Biochemist: The target is an integrase SAM-like N-terminal domain-containing protein from Gammaproteobacteria: MITEKINKKPIIAEMREVMRRMNYAYKTENTYCDWVKRFIKFSGMKDRSELFEDSESKVETFLTDLTVRQNVAASTQNQAFNALVFLYKPKSKNRTTQPKKYQSKS

The starting binder is a nanobody, numbered sequentially along its chain: QVKLEESGGGLVQAGGSLRLSCAASGRSVRFMTIGWFRQTPGKERELVAAIQWLGGSTHYADSVKGRFTISRDNAKSTVYLQMNSLKPEDTAVYYCAAKSVVRDYDYWGPGTQVTVSS

Predicted starting complex, target first:
């Protein structure tokens, strides 16, 4: 079986399609996609399924590197944070840019 | 994981003030958003205010804008909700909650009662 290189195009292409459908600005689209590409490369992910393996740890490691090693500004850290939030939000369900109501606890 | 514990609730007269505290601890607190929710009997919890720990960005429900202020103290790993000009309709159990990049609000404190008498 031929092992393909990391398949960044399907996830990034999907992100662009969703963002265009939701009428995001072109600059925001590029910014989010660039952050997700950096996250994938930083984490060494080769397969799309790896996004869902140890996700909390991968995100924490990436964001810690931005703050500690690269010392990026708070606004830049917020951009990265928001791009990753977009990445992990379910795309096959209702998407909203508004604060959510939270479920009742039984 | 994250542990959250609220304090500062109590009884206060309308027009008064209270300050709620949420002590937060855990590996990833700095990369979380901390929110204050409130719940009255028979209703769903509603978001009152939130602060992204990294960068300090804030959000408020329309019903509390201008009266409530959310803030954080990095040294104490604590988030505060300053509640001014309190009204009887602010009476509720107030919960501190946290969400990460991957998970929606999934960590909750036990809640603290706020009662505003007329």
């Amino acid at each position: 079986m031929i092992t393909e290189k990391i398949n960044k195009k399907p996830i990034i292409a999907e992100m662009r399609e969703v963002m265009r459908r939701m009428n995001y600005a072109y600059k925001t689209e590029n910014t989010y996609c660039d952050w997700v590409k950096r996250f994938i490369k930083f984490s060494g992910m080769k397969d799309r399924s790896e996004l869902f393996e140890d996700s909390e740890s991968k995100v924490e490691t990436f964001l810690t590197d931005l703050t500690v090693r690269q010392n990026v500004a708070a606004s830049t850290q917020n951009q990265a944070f928001n791009a990753l939030v977009f990445l992990y939000k379910p795309k096959s369900k209702n998407r909203t840019t508004q604060p959510k109501k939270y479920q009742s606890k039984s | 994981q994250v542990k959250l514990e609220e304090s500062g609730g109590g009884l206060v007269q309308a027009g008064g003030s209270l300050r709620l505290s949420c002590a937060a601890s855990g590996r990833s607190v700095r990369f979380m958003t901390i929110g204050w929710f409130r719940q009255t009997p028979g209703k769903e919890r509603e978001l009152v205010a939130a602060i992204q720990w990294l960068g300090g960005s804030t959000h408020y429900a329309d019903s509390v804008k201008g009266r409530f202020t959310i803030s954080r103290d990095n040294a104490k790993s604590t988030v505060y909700l300053q509640m001014n000009s309190l009204k009887p309709e602010d009476t509720a159990v107030y919960y501190c909650a946290a969400k990460s990049v991957v998970r929606d609000y999934d960590y909750w404190g036990p809640g603290t009662q706020v009662t505003v008498s007329s």

Where do they meet?

Structural biologist: Mainly on target helices spanning Ser55 to Tyr88, plus a loop around Tyr102. The binder's Val101, in CDR3, rests against the target's hydrophobic Val59, Phe81, Leu84 and Val85, while its Arg27 and Arg103 form salt bridges with target Glu60 and Glu56, respectively. Every structure and outcome here is computed, with no experimental test behind it.

Biochemist: Take the starting design as the baseline. What does F31L+T33P+G55S do to it?

Structural biologist: In CDR1, Phe31 packs against the target's Leu63 and Thr64, and Thr33 grazes its Phe81. CDR2's Gly55 lies near target Ala74 and Asn78. The mutant scores far below the baseline and has no reliable placement. Losing the ring or constraining the backbone with proline could each contribute.

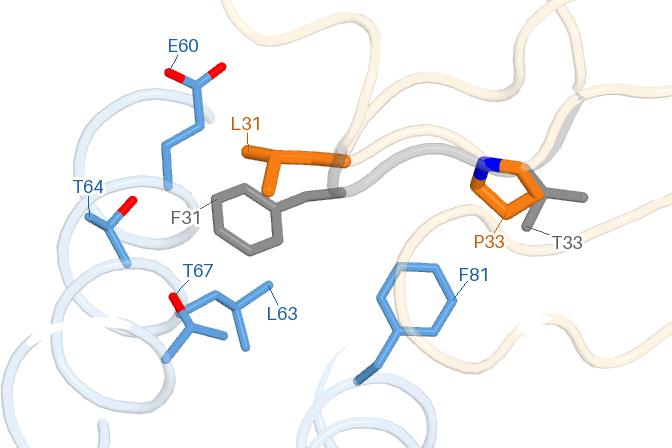
F31L and T33P near target Leu63, Thr64 and Phe81, with old side chains gray, new ones orange and target residues blue. Throughout, dashed lines are the polar contacts of just the one model drawn; a bond that most other predictions lack is treated as absent in the text.

Biochemist: And F31V+G55K+Y105L?

Structural biologist: Besides the binder's Phe31 and Gly55, this replaces Tyr105, which leans on target Tyr102. Predicted affinity falls sharply, leaving no trustworthy pose. Valine may be too short to cover what phenylalanine did, though the changes can't be separated.

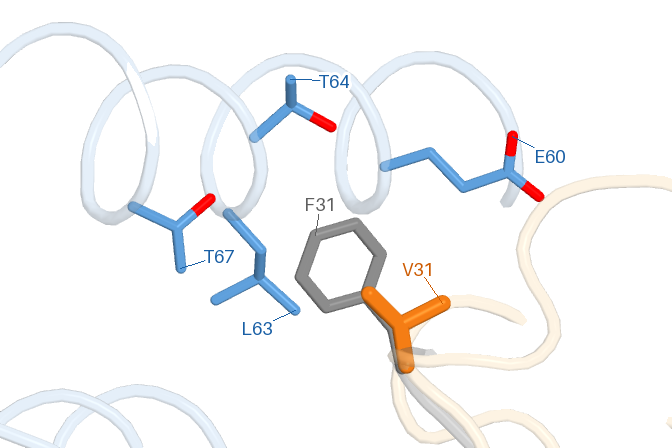
F31V beside target Glu60, Leu63, Thr64 and Thr67.

Biochemist: What about S28T+L54F+V102Y?

Structural biologist: The binder's Ser28 hydrogen-bonds to target Glu60, Leu54 contacts target Thr67 and Gln77, and Val102 nestles among target Ser55, Glu56 and Tyr88. This is a much poorer predicted binder, with an uncertain position. The new rings may crowd places that suit smaller side chains.

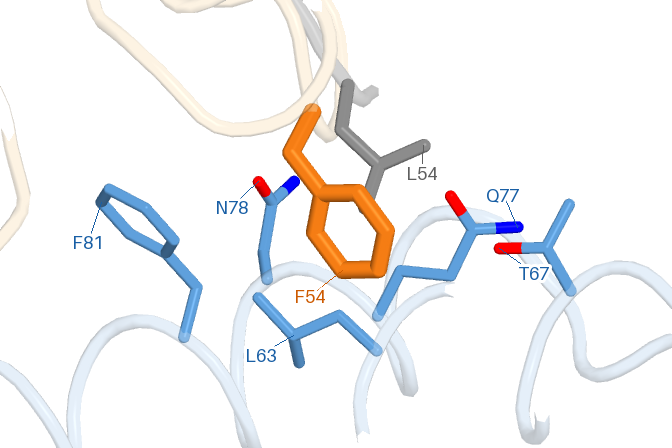
L54F with target Leu63, Thr67, Gln77 and Phe81.

Biochemist: How does R30K+L54M+S100T fare?

Structural biologist: Binder Arg30 brushes target Thr67 and Val68, Leu54 sits against Thr67 and Gln77 as before, and binder Ser100 hydrogen-bonds to target Glu56. The combination is expected to enhance affinity and becomes the baseline. Lys30 stays peripheral, Met54 packs against the target's Leu63 and Gln77, and Thr100 keeps the hydrogen bond while adding packing on Glu56. A flexible methionine and an extra methyl group plausibly fit more snugly, even though binder Arg103 loses its salt bridge.

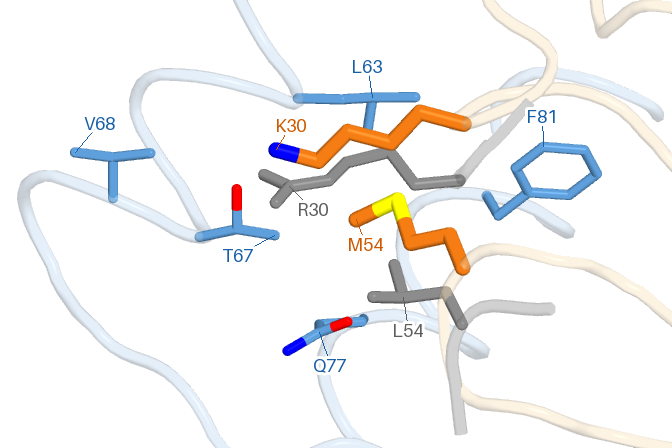
L54M and R30K near target Leu63, Thr67, Val68 and Gln77.

Biochemist: From there, T33E+V102H?

Structural biologist: Binder Thr33 skims the target's Phe81 and Tyr102, while binder Val102 remains against Ser55, Glu56 and Tyr88. The modelled interface deteriorates. Glu33 hydrogen-bonds to target Tyr102 and His102 to target Ser55, but the nanobody shifts. Despite some new packing, its Phe31, Gln52 and Met54 lose target Thr64, Phe81 and Leu63, respectively. The added bonds apparently don't repay that loss.

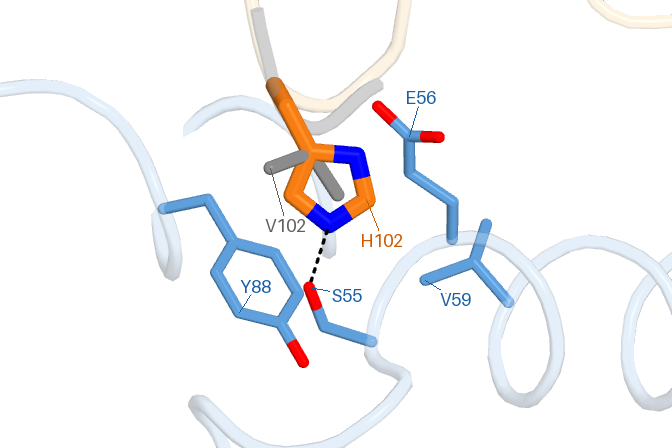
V102H among target Ser55, Glu56, Val59 and Tyr88.

Biochemist: What happens with K99N+T100P in CDR3?

Structural biologist: Lys99 has no lasting contact, whereas Thr100 bonds to and packs against target Glu56. The pair is expected to hurt badly. The binder moves, Asn99 finds no steady partner, and Pro100 makes a backbone hydrogen bond to target Lys89 instead. Proline lacks the hydroxyl for Glu56 and may also reshape the loop.

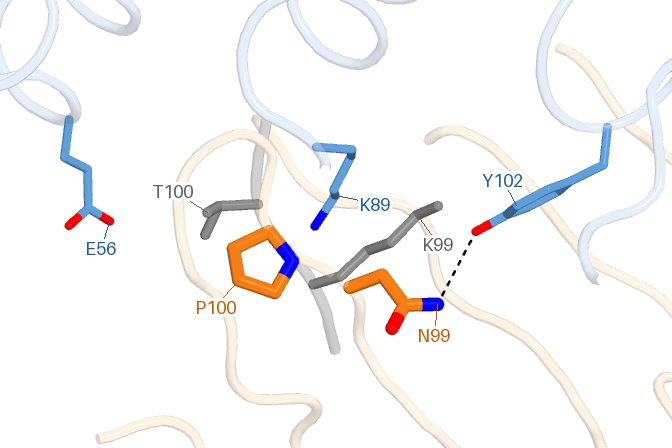
T100P and K99N with target Glu56, Lys89 and Tyr102.

Biochemist: And T33D+G55L+S57N?

Structural biologist: All replace light contacts: binder Thr33 with target Phe81 and Tyr102, Gly55 with target Ala74, Gln77 and Asn78, and Ser57 with that same Asn78. The mutant scores well below the baseline. Leu55 packs on Asn78, but Asp33 and Asn57 hold nothing steadily. In the shifted pose, binder Gln52 loses Asn78 and Phe81, and Met54 leaves Leu63. Leucine's bulk may displace CDR2.

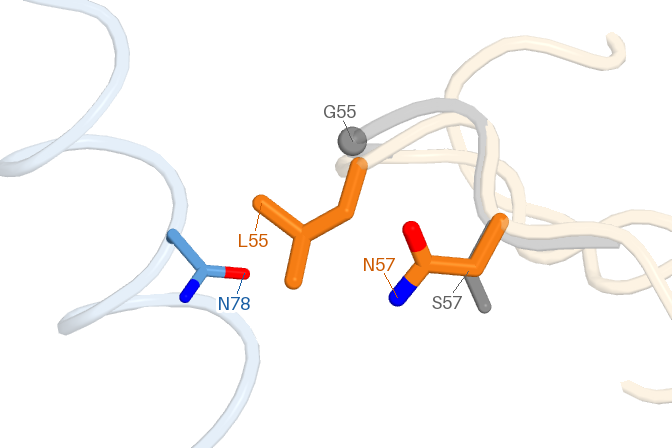
G55L and S57N beside target Asn78.

Biochemist: Suppose we take T33E+G55K+V102L.

Structural biologist: That alters the binder's Thr33 by target Phe81, Gly55 by target Asn78, and Val102 against target Tyr88. It is expected to reduce affinity greatly, and no dependable arrangement emerges. A charge near the aromatic ring or crowding at either other position might be responsible.

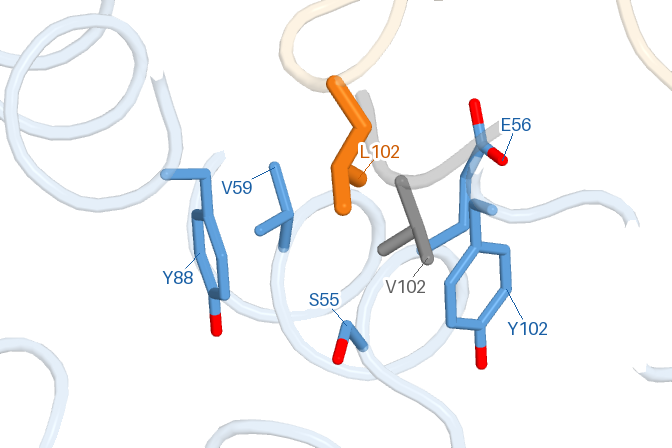
V102L with target Ser55, Glu56, Val59 and Tyr88.

Biochemist: What about Q52I+S57L in CDR2?

Structural biologist: Gln52 hydrogen-bonds to the target's Asn78 and Tyr102 and packs against its Phe81 and Tyr102. Ser57 only grazes Asn78. The modelled interface improves, so both changes join the baseline. Ile52 keeps just the Phe81 contact, while Leu57 packs on Asn78 and hydrogen-bonds to it through the backbone. Glutamine's bonds seem dispensable when a nonpolar side chain meets the ring and the loop engages Asn78 another way.

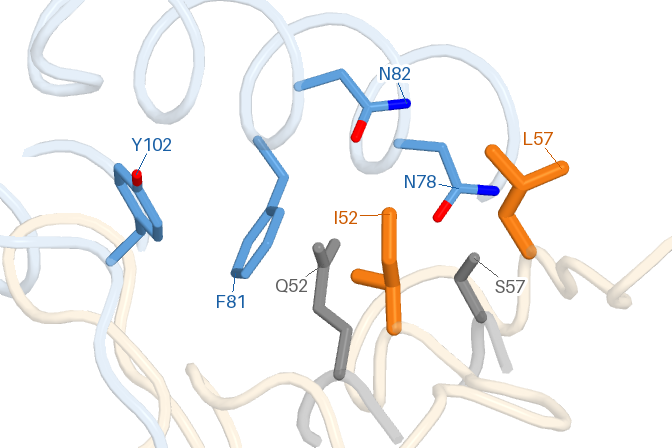
Q52I and S57L near target Asn78, Phe81, Asn82 and Tyr102.

Biochemist: How does R27N+M32V compare?

Structural biologist: Binder Arg27 pairs with target Glu60, and Met32 has only a glancing contact with target Phe81. Predicted binding is far weaker, with no convincing pose. Short, neutral asparagine cannot make that salt bridge, although Val32 could also disturb CDR1.

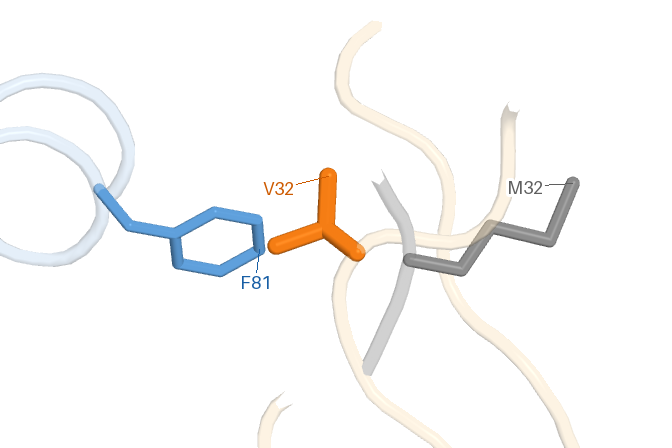
M32V beside target Phe81.

Biochemist: And M54E+G56M+T100H?

Structural biologist: The binder's Met54 now lies against target Leu63, Gln77 and Phe81, its Gly56 is near target Asn78, and its Thr100 bonds to target Glu56. The mutant scores far below the baseline and can't be placed reliably. Burying glutamate in a largely nonpolar spot is probably costly, and the other changes add bulk.

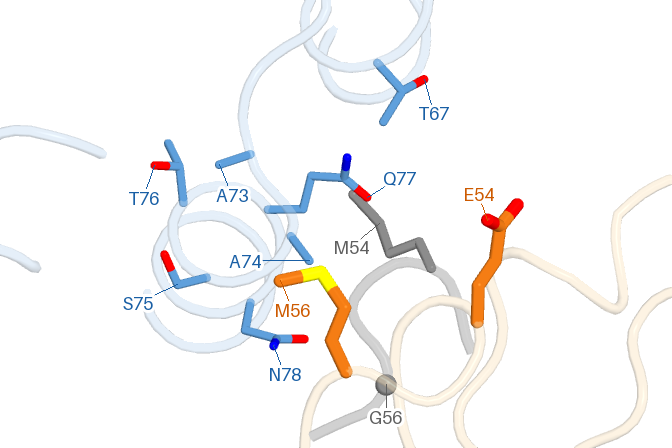
M54E and G56M near target Thr67, Ala74, Gln77 and Asn78.

Biochemist: What does G55L+R103V do?

Structural biologist: In this baseline, binder Gly55 makes a backbone hydrogen bond to target Asn78, and Arg103 just reaches target Glu56. These changes are expected to hurt severely, and the pose becomes uncertain. Either the lost glycine or the lost positive charge could matter.

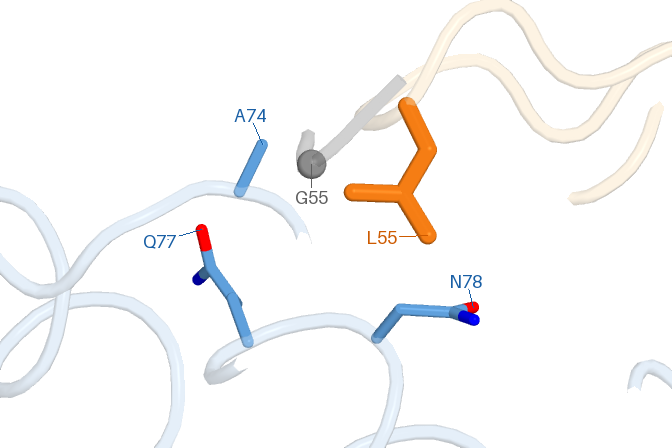
G55L with target Ala74, Gln77 and Asn78.

Biochemist: G55L+R103K keeps that charge. How does it compare?

Structural biologist: The same contacts with target Asn78 and Glu56 are at stake. It too is a much poorer predicted binder without a settled pose. Charge alone doesn't rescue it, which casts suspicion on Leu55, though lysine is an imperfect substitute for arginine.

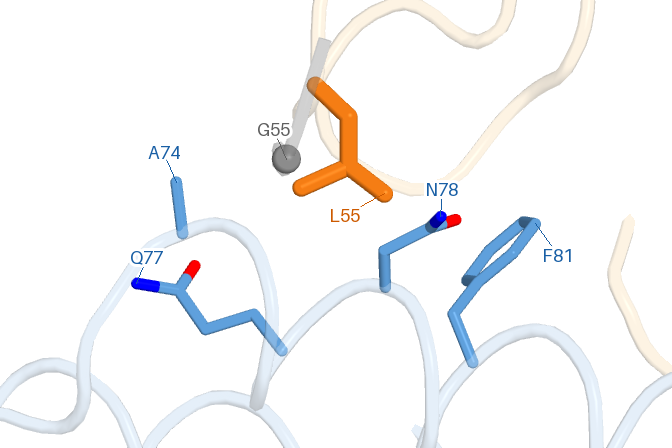
G55L near target Ala74, Gln77, Asn78 and Phe81.

Biochemist: What about R103L+D104A+Y105G?

Structural biologist: These binder residues contribute little directly now: Arg103 brushes target Glu56, Asp104 brushes target Tyr102, and Tyr105 has no stable partner. Predicted affinity drops steeply, with no credible placement. The contacts don't explain that; perhaps this stretch supports CDR3's shape.

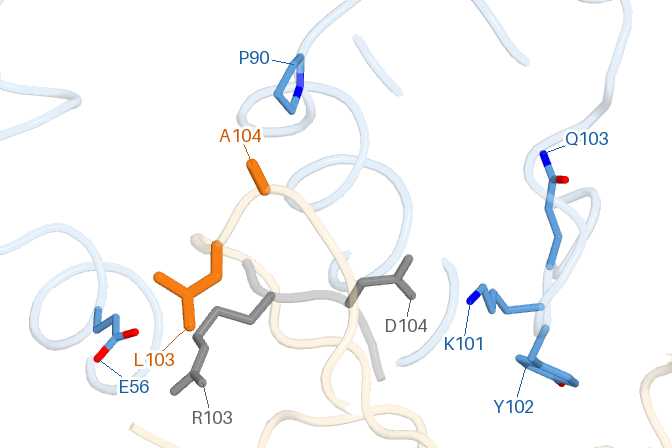
R103L and D104A near target Glu56, Lys101 and Tyr102.

Biochemist: And G55A+V102L+D104Y?

Structural biologist: Binder Gly55 bonds to target Asn78, Val102 fits against target Ser55, Glu56 and Tyr88, and Asp104 grazes target Tyr102. The modelled interface deteriorates badly, leaving the pose unresolved. Even alanine could disturb a turn that needs glycine, but the larger CDR3 side chains are suspects too.

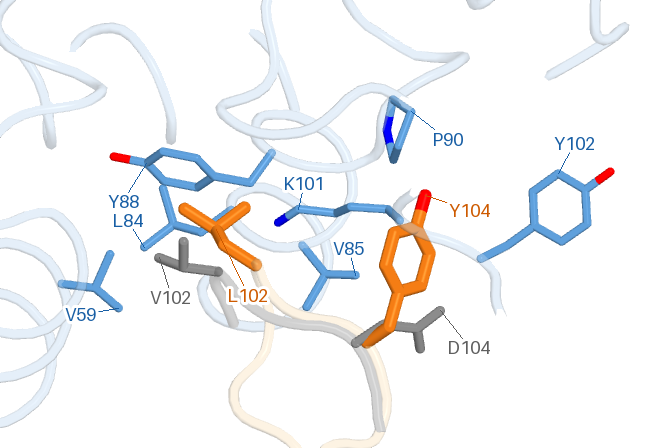
V102L and D104Y with target Val59, Tyr88, Lys101 and Tyr102.

Biochemist: How about T100S+V102P?

Structural biologist: Both binder residues touch target Glu56, and Val102 also meets target Ser55 and Tyr88. The mutant scores far lower, and its position is doubtful. Serine at 100 was compatible with the starting pose, so proline distorting CDR3 is the likelier cause.

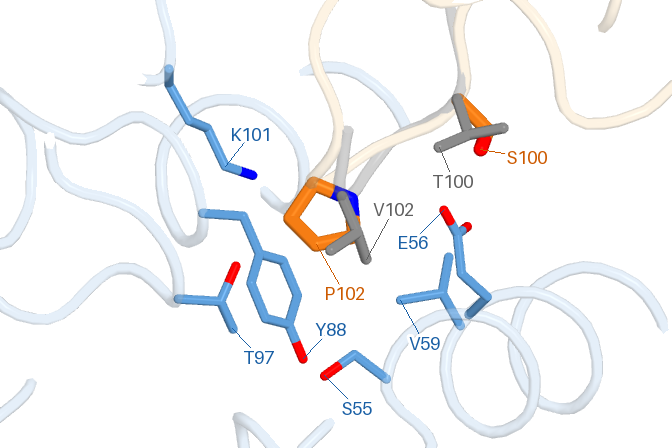
V102P and T100S near target Ser55, Glu56, Val59 and Tyr88.

Biochemist: What happens with M32I+I52H?

Structural biologist: Binder Ile52 packs on target Phe81, which Met32 only skims. The pair is expected to reduce affinity substantially and gives no reliable complex. A rigid, polar histidine may fit poorly there, or branching at 32 may disrupt CDR1, as valine might have.

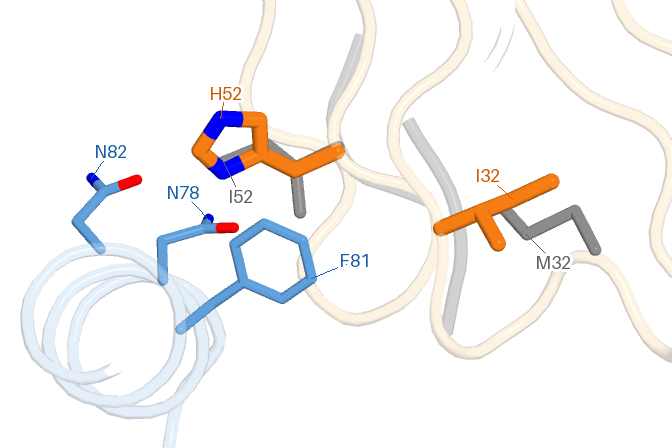
I52H and M32I with target Asn78, Phe81 and Asn82.

Biochemist: And G55Y+R103W?

Structural biologist: These replace binder Gly55, bonded to target Asn78, and Arg103, at the edge of target Glu56. The result is a far poorer predicted binder, again lacking a dependable pose. A ring at 55 probably has little room, and tryptophan offers the glutamate no countercharge.

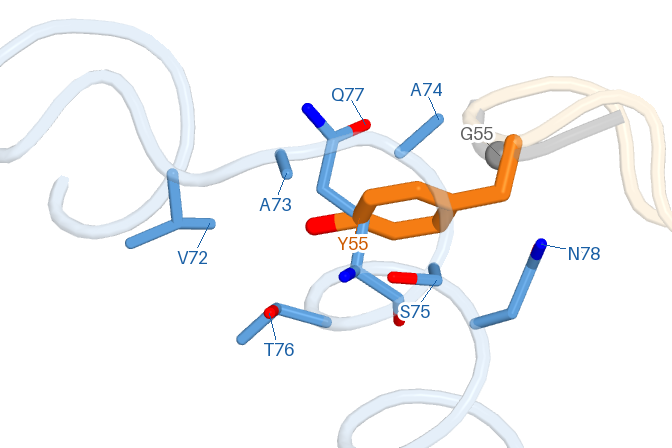
G55Y near target Ala74, Gln77 and Asn78.

Biochemist: What does T33M+I52V do?

Structural biologist: Binder Thr33 hardly reaches target Phe81, while Ile52 rests on it. The changes are expected to help and are carried forward. Met33 and Val52 both pack on the ring, and the pose shifts, bringing the binder's framework Leu47 against target Tyr102 and its His59 against target Tyr102 and Gln103. The smaller valine may leave room for methionine's longer reach, though neither change is isolated.

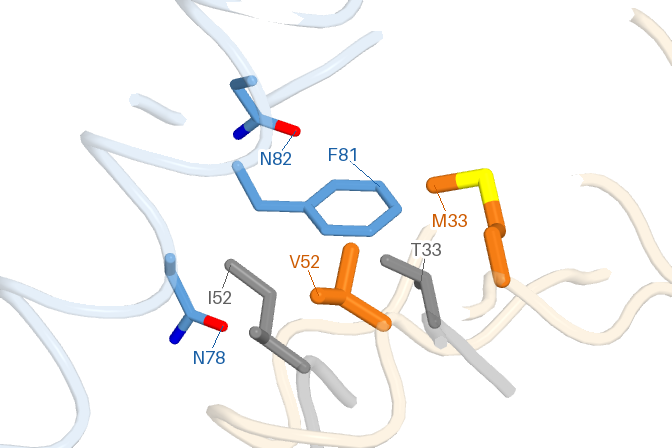
I52V and T33M around target Asn78, Phe81 and Asn82.

Biochemist: Which design comes out best overall?

Structural biologist: That one, combining R30K+T33M+Q52V+L54M+S57L+S100T relative to the start. It is a far better predicted binder than the original, with a confidently modelled interface.

Its sequence is: QVKLEESGGGLVQAGGSLRLSCAASGRSVKFMMIGWFRQTPGKERELVAAIVWMGGLTHYADSVKGRFTISRDNAKSTVYLQMNSLKPEDTAVYYCAAKTVVRDYDYWGPGTQVTVSS

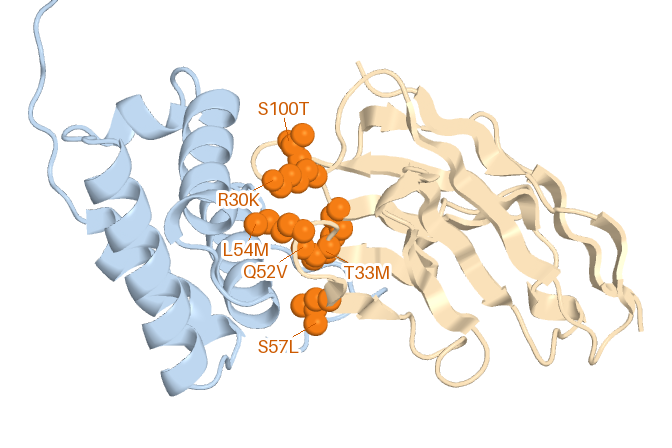
The final complex, with the target pale blue, the binder pale orange and side chains that differ from the start shown as orange spheres.

Biochemist: So what does this target want from a binder?

Structural biologist: The predictions favor nonpolar cover for its hydrophobic helical face. The binder's Met33, Val52, Met54 and Val101 surround target Phe81, aromatic Phe31 covers target Leu63 and Thr64, and compact Val102 sits against target Tyr88. Polar contacts border that core: binder Arg27 pairs with target Glu60, while Thr100 and Arg103, its salt bridge restored, engage target Glu56. The backbone of binder Gly55, Gly56 and Leu57 hydrogen-bonds to target Asn78, and binder Leu47 and His59 hold the target loop at Tyr102.

They disfavor acidic side chains at binder positions 33 and 54, proline in the contacting loops, anything larger than valine at 102, and stripping away the arginines or the side chains that follow Arg103. Every mutant replacing Gly55 scores much lower, so it is best kept. Because the changes always come in groups, these preferences are inferences from patterns.